Replacements in a minibinder against a cupin domain-containing protein

The target was a cupin domain-containing protein: MTVMEPVNLFADEWDGGRDRPGWKWRRLDVGGRLGAELLGASLYELAPGEKTFPYHWHHAEEEWLLVLAGRPTLRSPEGEQELRPGDAVAFRRGPEGAHLVRNDTAEPARLLILSSEAEVEVAEYPDSGKVGVFSKHRRLLVREDAGVDYFDGED

The starting binder was: SMTAEELVKAIYRQNPGIADDMDDALNAIQLNWSEGRPIFLEMLDSLEASEDISEEGKAYIRILKKQVAAMSDEEFQDFIFKLMKLFLPKH

The predicted pose of the binder on its target:
């Protein structure tokens, strides 16, 4: 690999995806291909009528959504809004940064998600009442009402 | 020679429908890490037998099965987390 090999954000090349009804997209791992150490960068193609991810927010990572093509709908605590190519939106850490992106149109949407990379992330999913813990040691999703006493199970 | 991650990308490129099988396997693995390698290899066996997978894809699957079987537990865990970035990202 040569130094500074570019990745074209408008190319039709994908590393993975999801093909579950309601959640269909393709993904290019831009950060990985560019050898990024501190930044996350993911390109998504969001199919017509589909959603990227459940409504959620992050404790650790900041995220930006950049719309490269299409007219996706963003749901946030402030309501829903249609986005356009050239729009950038920040998903701040905390509940105010909660978001869901869907494509209500008949055309694919092309989205770039930039992020700060964290070694440990905690995500919360208000619609389904779940909390996710993500690290190199653990990927765990639990119901938020699964709390236990601090000493439950302890001697 | 291709890494296990490169093999998965090559299989996906020719057979995008494997994304569902990958999603199912990765979710199952994160619920039961001690059985992770058998779960993943069983998914690969199923894909290899599928009429929906190209012959080139099946050839890659056979190579991938050998690589996965030979991984240390640490290598396997690292490999699975790389796949999760592609098919089950933290969102």
């Amino acid at each position: 690999m040569t130094v500074m090999e570019p990745v074209n954000l408008f190319a039709d090349e994908w590393d993975g995806g999801r093909d579950r009804p309601g959640w269909k997209w393709r993904r290019l791992d831009v950060g990985g291909r560019l050898g990024a150490e501190l930044l996350g960068a993911s390109l998504y193609e969001l199919a017509p009528g589909e959603k990227t991810f459940p409504y959620h927010w992050h404790h650790a990572e900041e995220e930006w959504l950049l719309v490269l093509a299409g007219r996706p709908t963003l749901r946030s605590p402030e309501g829903e809004q249609e986005l356009r190519p050239g729009d950038a939106v920040a998903f701040r850490r905390g509940p105010e940064g909660a978001h869901l992106v869907r494509n209500d149109t008949a055309e694919p949407a092309r989205l770039l998600i930039l992020s700060s990379e964290a070694e440990v992330e905690v995500a919360e999913y208000p619609d389904s009442g779940k909390v996710g813990v993500f690290s190199k040691h653990r990927r765990l999703l639990v119901r938020e009402d699964a709390g236990v006493d601090y000493f439950d199970g302890e001697d | 020679s291709m890494t296990a991650e490169e093999l998965v990308k090559a299989i996906y490129r020719q057979n995008p429908g494997i994304a569902d099988d990958m999603d199912d396997a990765l979710n199952a693995i994160q619920l039961n890490w001690s059985e992770g390698r058998p779960i993943f290899l069983e998914m690969l066996d199923s894909l290899e037998a599928s009429e929906d997978i190209s012959e080139e894809g099946k050839a890659y699957i056979r190579i991938l099965k050998k690589q996965v079987a030979a991984m240390s537990d640490e290598e396997f865990q690292d490999f699975i987390f790389k796949l999760m970035k592609l098919f089950l990202p933290k969102h």

All structures and binding outcomes described here were predicted by computation rather than measured.

The first variant, K9Y+Y12E, changed binder helix 1. Lys9 had formed a salt bridge with target Asp15, while Tyr12 had lain along the target's Trp14 to Gly17 and hydrogen-bonded to the Gly16 backbone. The variant greatly underperformed the starting design in silico. Tyr9 bonded to target Asp29 and Glu12 to the Gly17 backbone, probably too little to repay the lost salt bridge and aromatic packing.

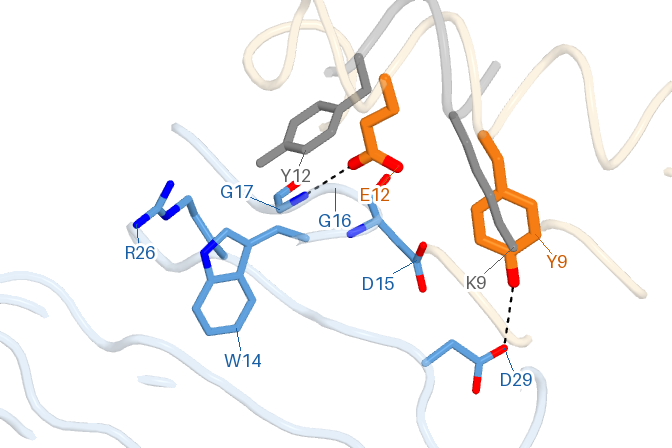
K9Y+Y12E is shown by target Trp14 to Gly17 and Asp29, with old side chains gray, new ones orange and target residues blue. Each close-up shows one of several predicted models, with close polar atoms joined by dashes; the text follows the consensus of the predictions, so the two can differ.

In A19M+H91Q, the binder gave up helix 2's Ala19, which touched target Arg18, and the terminal His91, which met target Phe53, His56, Glu63 and Tyr125. This pair underperformed the start. Met19 spread over target Gly16 to Asp19, while Gln91 kept the Glu63 hydrogen bond but lost His56 and Tyr125. Binder Tyr12 lost touch with target Gly17, perhaps crowded by the methionine.

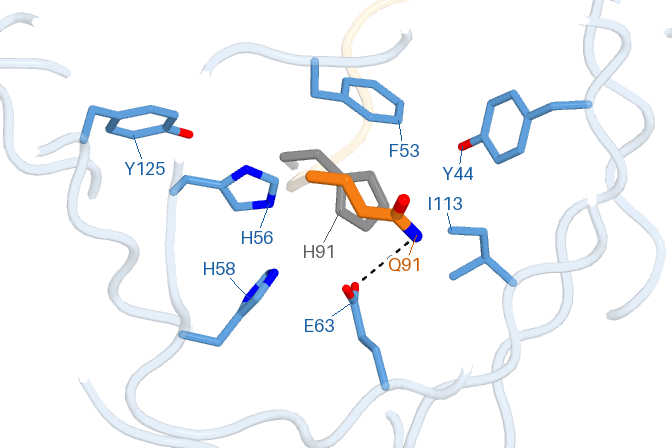
H91Q is shown among target Phe53, His56, Glu63 and Ile113.

Y12L+K85N replaced the helix 1 tyrosine on the target's Trp14 to Gly17 stretch and helix 5's Lys85, whose backbone bonded to target Arg27. It underperformed the start by a wide margin. Leu12 only grazed target Asp15 and Gly16, and Asn85 found no lasting contact. Both large setbacks had removed Tyr12, suggesting that a flat ring suited the backbone exposed at these glycines.

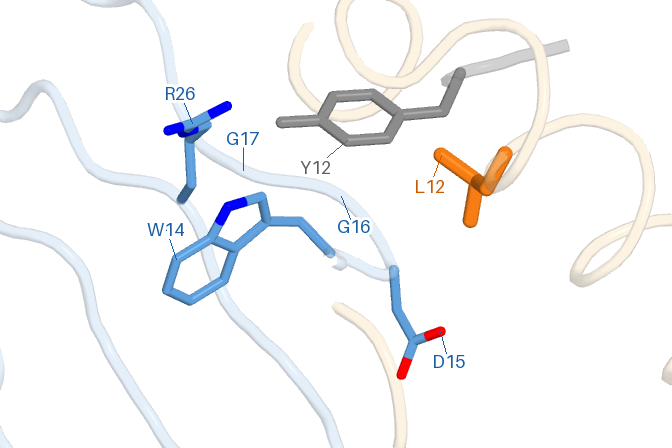
Y12L is shown against target Trp14 to Gly17.

L86S+H91Y altered helix 5's Leu86, which rested on target Asp15 and shared a backbone hydrogen bond with Gly17, along with the terminal histidine beside target Phe53 and Glu63. The starting design outperformed it in silico. Ser86 made only faint contacts, while Tyr91 kept the Glu63 bond and reached target His58 but lost Tyr125. Either the looser helix end or the larger terminal ring could have been responsible.

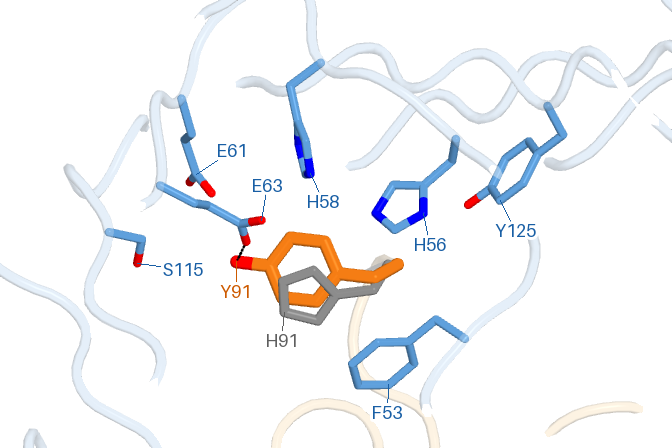
H91Y is shown with target Phe53, His56, His58 and Glu63.

Q30A+M84E replaced Gln30 in helix 2 and Met84 in helix 5, both of which leaned on target Arg139. The variant outperformed the start in silico and became the current lead, carrying both replacements forward. Ala30 still touched Arg139, Glu84 scarcely did, and binder Phe81 gained target Ser135. Less bulk or more negative charge near the arginine may have helped, but the contacts did not clearly explain the gain.

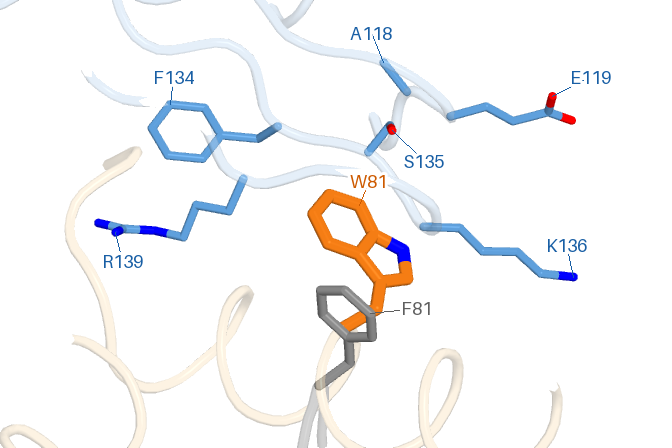
F81W is shown near target Phe134, Ser135 and Lys136.



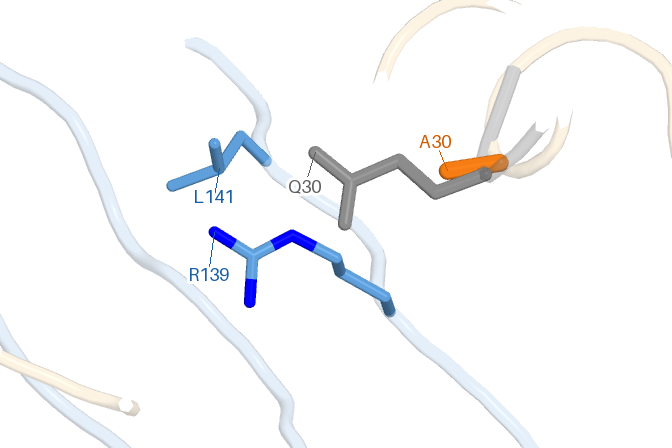
Q30A is shown beside target Arg139 and Leu141.

Just before Q30A+M84E, the variant F81W+F87N had been made on the starting design, replacing helix 5's Phe81, against target Lys136 and Arg139, and Phe87, against Gly16. It had roughly matched the start and was not kept. Trp81 covered target Phe134 to Lys136 and Asn87 bonded to Arg18 and Arg27, gains perhaps offset by backbone hydrogen bonds lost nearby.

F87Y+K90L changed the current lead's Phe87, which touched target Gly16 and Arg18, and Lys90 in its tail, which formed a salt bridge with target Glu61 and met Ala118, Glu121 and Phe134. It outperformed the current lead and took its place, so both replacements were kept. Tyr87 preserved the old contacts. Leu90 stayed against Glu121 and Phe134, and its backbone bonded to target His56 and His58. A nonpolar side chain may have seated the tail better, though neither replacement was tested alone.

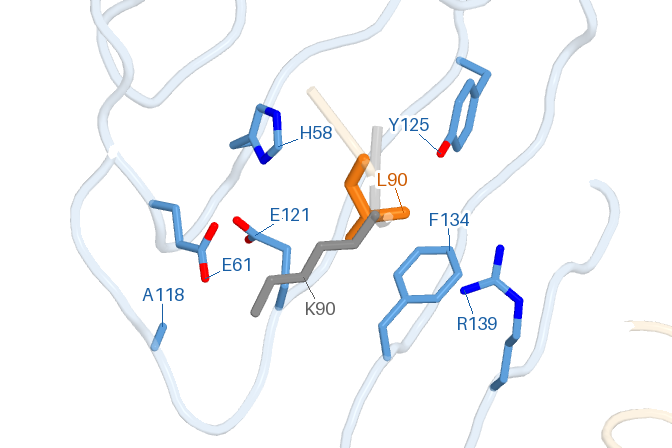
K90L is shown among target His58, Glu61, Glu121 and Phe134.

L88M+P89V also concerned the tail, where Leu88 lay against target Arg139 and Pro89 against Trp25 and Phe53. In silico, it underperformed the current lead. Both new residues merely brushed the target, suggesting that proline's rigid ring had helped hold the tail against the aromatic side chains.

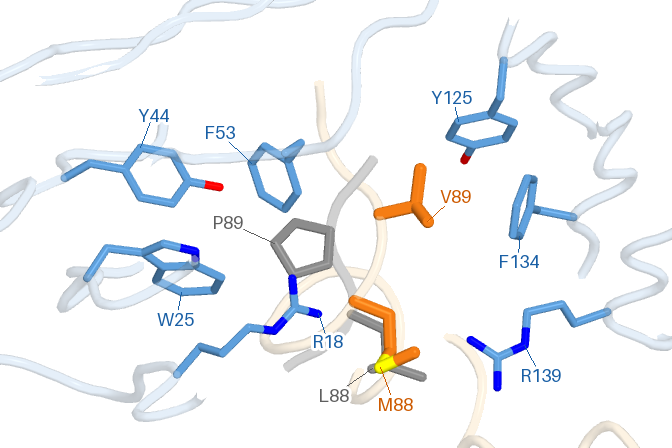
L88M+P89V is shown with target Trp25, Phe53 and Arg139.

D24V+E84K removed two binder acids: Asp24 in helix 2, paired with target Arg20, and Glu84, now resting on target Arg139. The current lead outperformed this variant. Val24 had no stable partner, and binder Asp23 also lost its salt bridge to Arg20. Lys84 remained against Arg139. Losing negative charge near these arginines was a plausible cause.

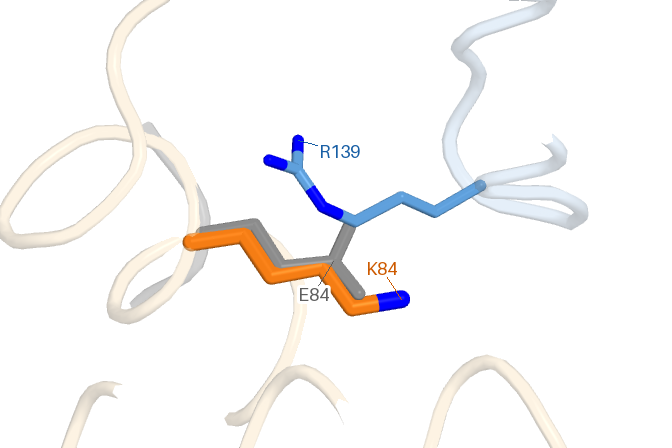
E84K is shown beside target Arg139.

Y87H+P89Y exchanged the binder's tyrosine on target Gly16 and its proline on target Trp25 and Phe53. It underperformed the current lead. His87 kept a backbone bond to target Arg18 but left Gly16, and Tyr89 lay against target Phe134 instead of the proline's partners. This again hinted that proline fitted that site particularly well.

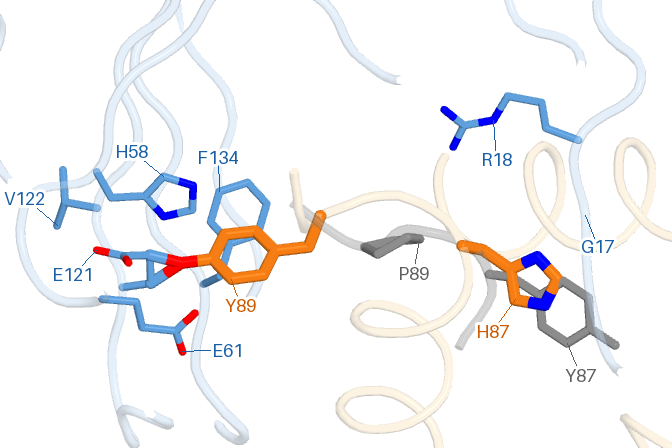
Y87H+P89Y is shown with target Gly17, Arg18 and Phe134.

L86G+L88F replaced binder Leu86, which contacted target Asp15 and Arg27, and Leu88, which touched Arg139. The result was about level with the current lead, which stayed. The Gly86 backbone bonded to target Tyr44, and Phe88 reached Phe134 as well as Arg139. Added aromatic packing may have balanced the loss of the Leu86 side chain.

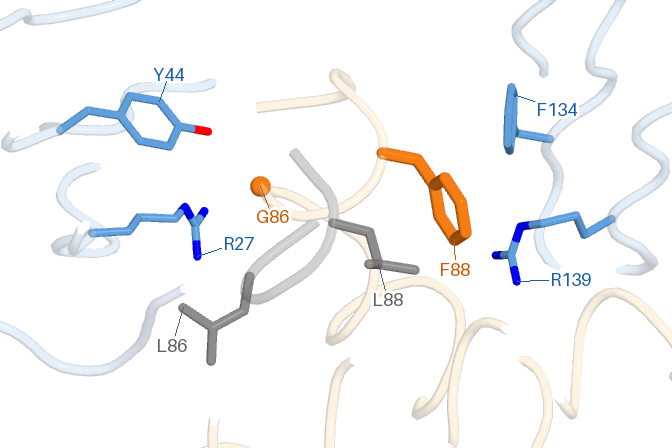
L86G+L88F is shown near target Arg27, Tyr44, Phe134 and Arg139, with the old binder overlaid on the new pose.

D24Y+L86D changed the aspartate paired with target Arg20 and the leucine on target Asp15. It performed much like the current lead and was not adopted. Tyr24 made no lasting contact, while Asp86 formed a salt bridge with target Arg27 and a backbone bond with Gly17. Those gains were perhaps cancelled by the lost Arg20 pairing and repulsion from target Asp15 and Asp29.

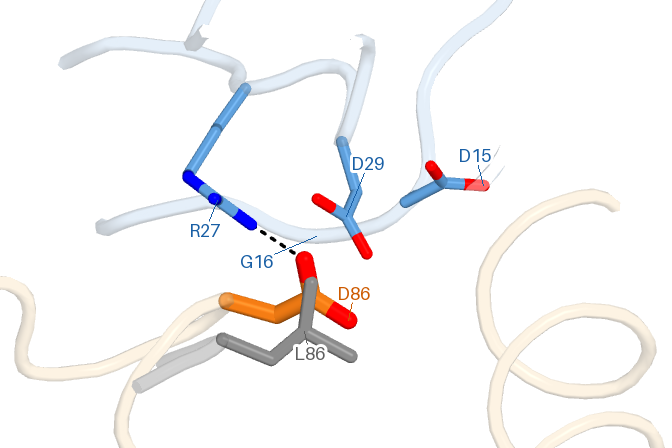
L86D is shown among target Asp15, Arg27 and Asp29.

In K9Q+D20H, the binder lost Lys9, now salt-bridged to target Asp29, and helix 2's Asp20, which bonded to the backbone of target Asp19 despite their like charges. The variant underperformed the current lead in silico. Gln9 only lay against target Asp15, and His20 hardly reached Asp19. The lost polar contacts apparently mattered more than any relief of repulsion.

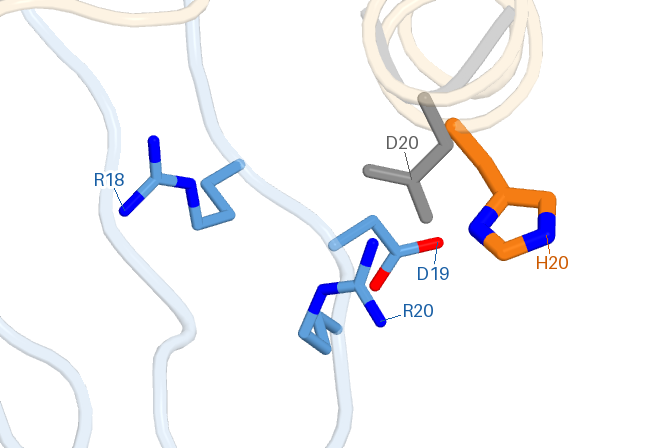
D20H is shown beside target Arg18, Asp19 and Arg20.

A30R+H91Y replaced the alanine against target Arg139 and the histidine now nestled among target Tyr44, Phe53, Glu63 and Ile113. It underperformed the current lead. Arg30 still touched Arg139, whereas Tyr91 moved to target His58, Glu121 and Phe134. Adjacent positive charges may have hurt, and a poorly fitting terminal tyrosine would agree with the earlier H91Y variant.

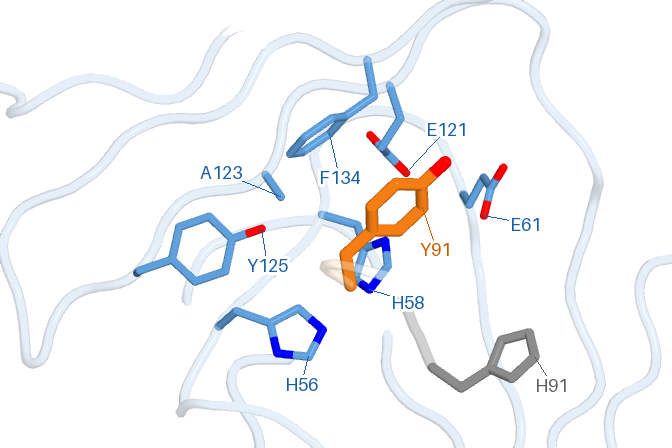
H91Y is shown near target His58, Glu121 and Phe134, with the old binder overlaid on the new pose.

W33R+L86E altered Trp33, a binder loop residue lying on target Arg138, and the leucine on target Asp15. The variant was roughly on a par with the current lead, which was retained. Binder Arg33 only skimmed the target. Glu86 paired with target Arg27 and bonded to the Gly16 backbone but sat near Asp15 and Asp29, probably another even trade.

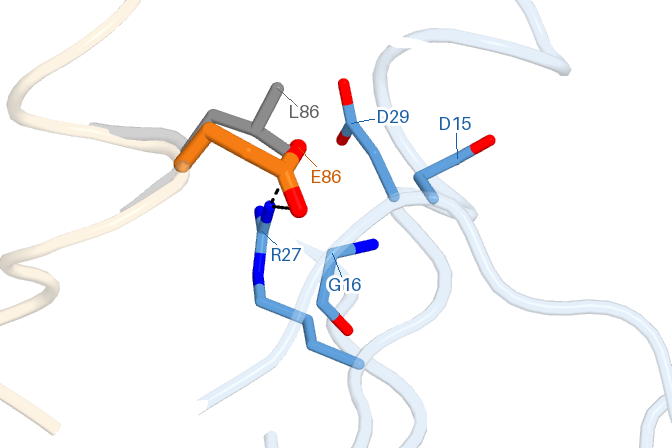
L86E is shown with target Asp15, Gly16, Arg27 and Asp29.

A19S+H91Q changed the alanine on target Gly17 and the histidine hydrogen-bonded to target Tyr44. In silico it was essentially tied with the current lead and was not kept. Ser19 stayed on Gly17, and Gln91 reproduced the histidine's contacts while adding a bond to target Ser42. Glutamine thus seemed an adequate substitute, casting suspicion on Met19 in A19M+H91Q, although that variant had a different parent.

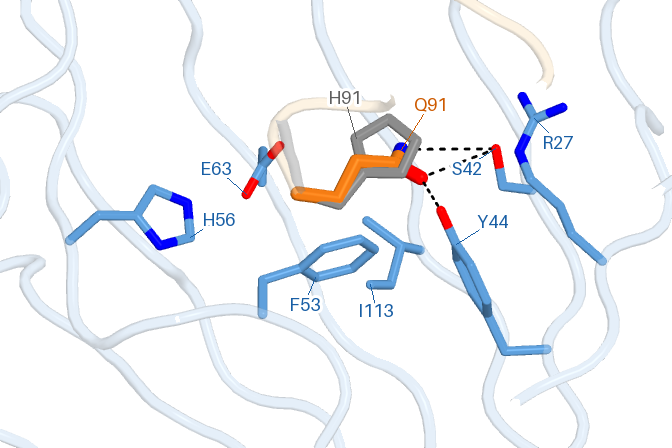
H91Q is shown among target Ser42, Tyr44, Phe53, Glu63 and Ile113.

The best design overall carried Q30A+M84E+F87Y+K90L: SMTAEELVKAIYRQNPGIADDMDDALNAIALNWSEGRPIFLEMLDSLEASEDISEEGKAYIRILKKQVAAMSDEEFQDFIFKLEKLYLPLH

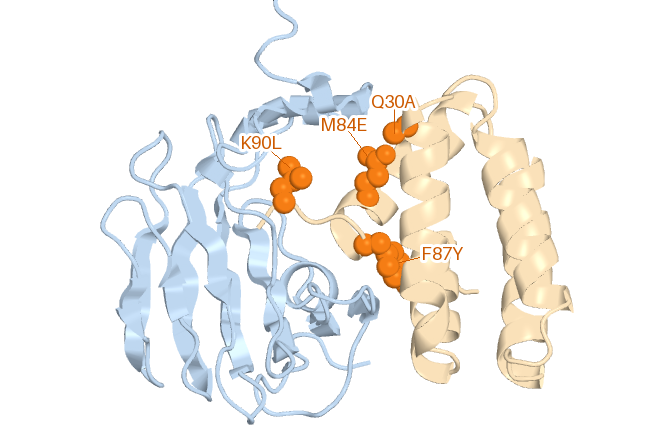
The whole final complex is shown with the target pale blue, the binder pale orange and the side chains of Q30A+M84E+F87Y+K90L as orange spheres.

Because replacements came in pairs, preferences at single positions remained inferences. Along the target's Trp14 to Arg20 stretch, the predictions favored a binder with aromatic Tyr12 over the glycines, positive Lys9 near Asp15 and Asp29, a small residue at 19, and acids at 20, 23 and 24. Beside target Arg139 they favored a small residue at 30 together with an acid at 84.

Toward the binder's end, the predictions favored Tyr87 together with nonpolar Leu90, Pro89 against target Trp25 and Phe53, and histidine or glutamine at 91. Position 86 appeared more tolerant, accepting glycine or an acid. The changes they argued against were removing Tyr12, above all, along with replacing Lys9 or Pro89, placing positive charge beside target Arg139, and ending the chain with tyrosine.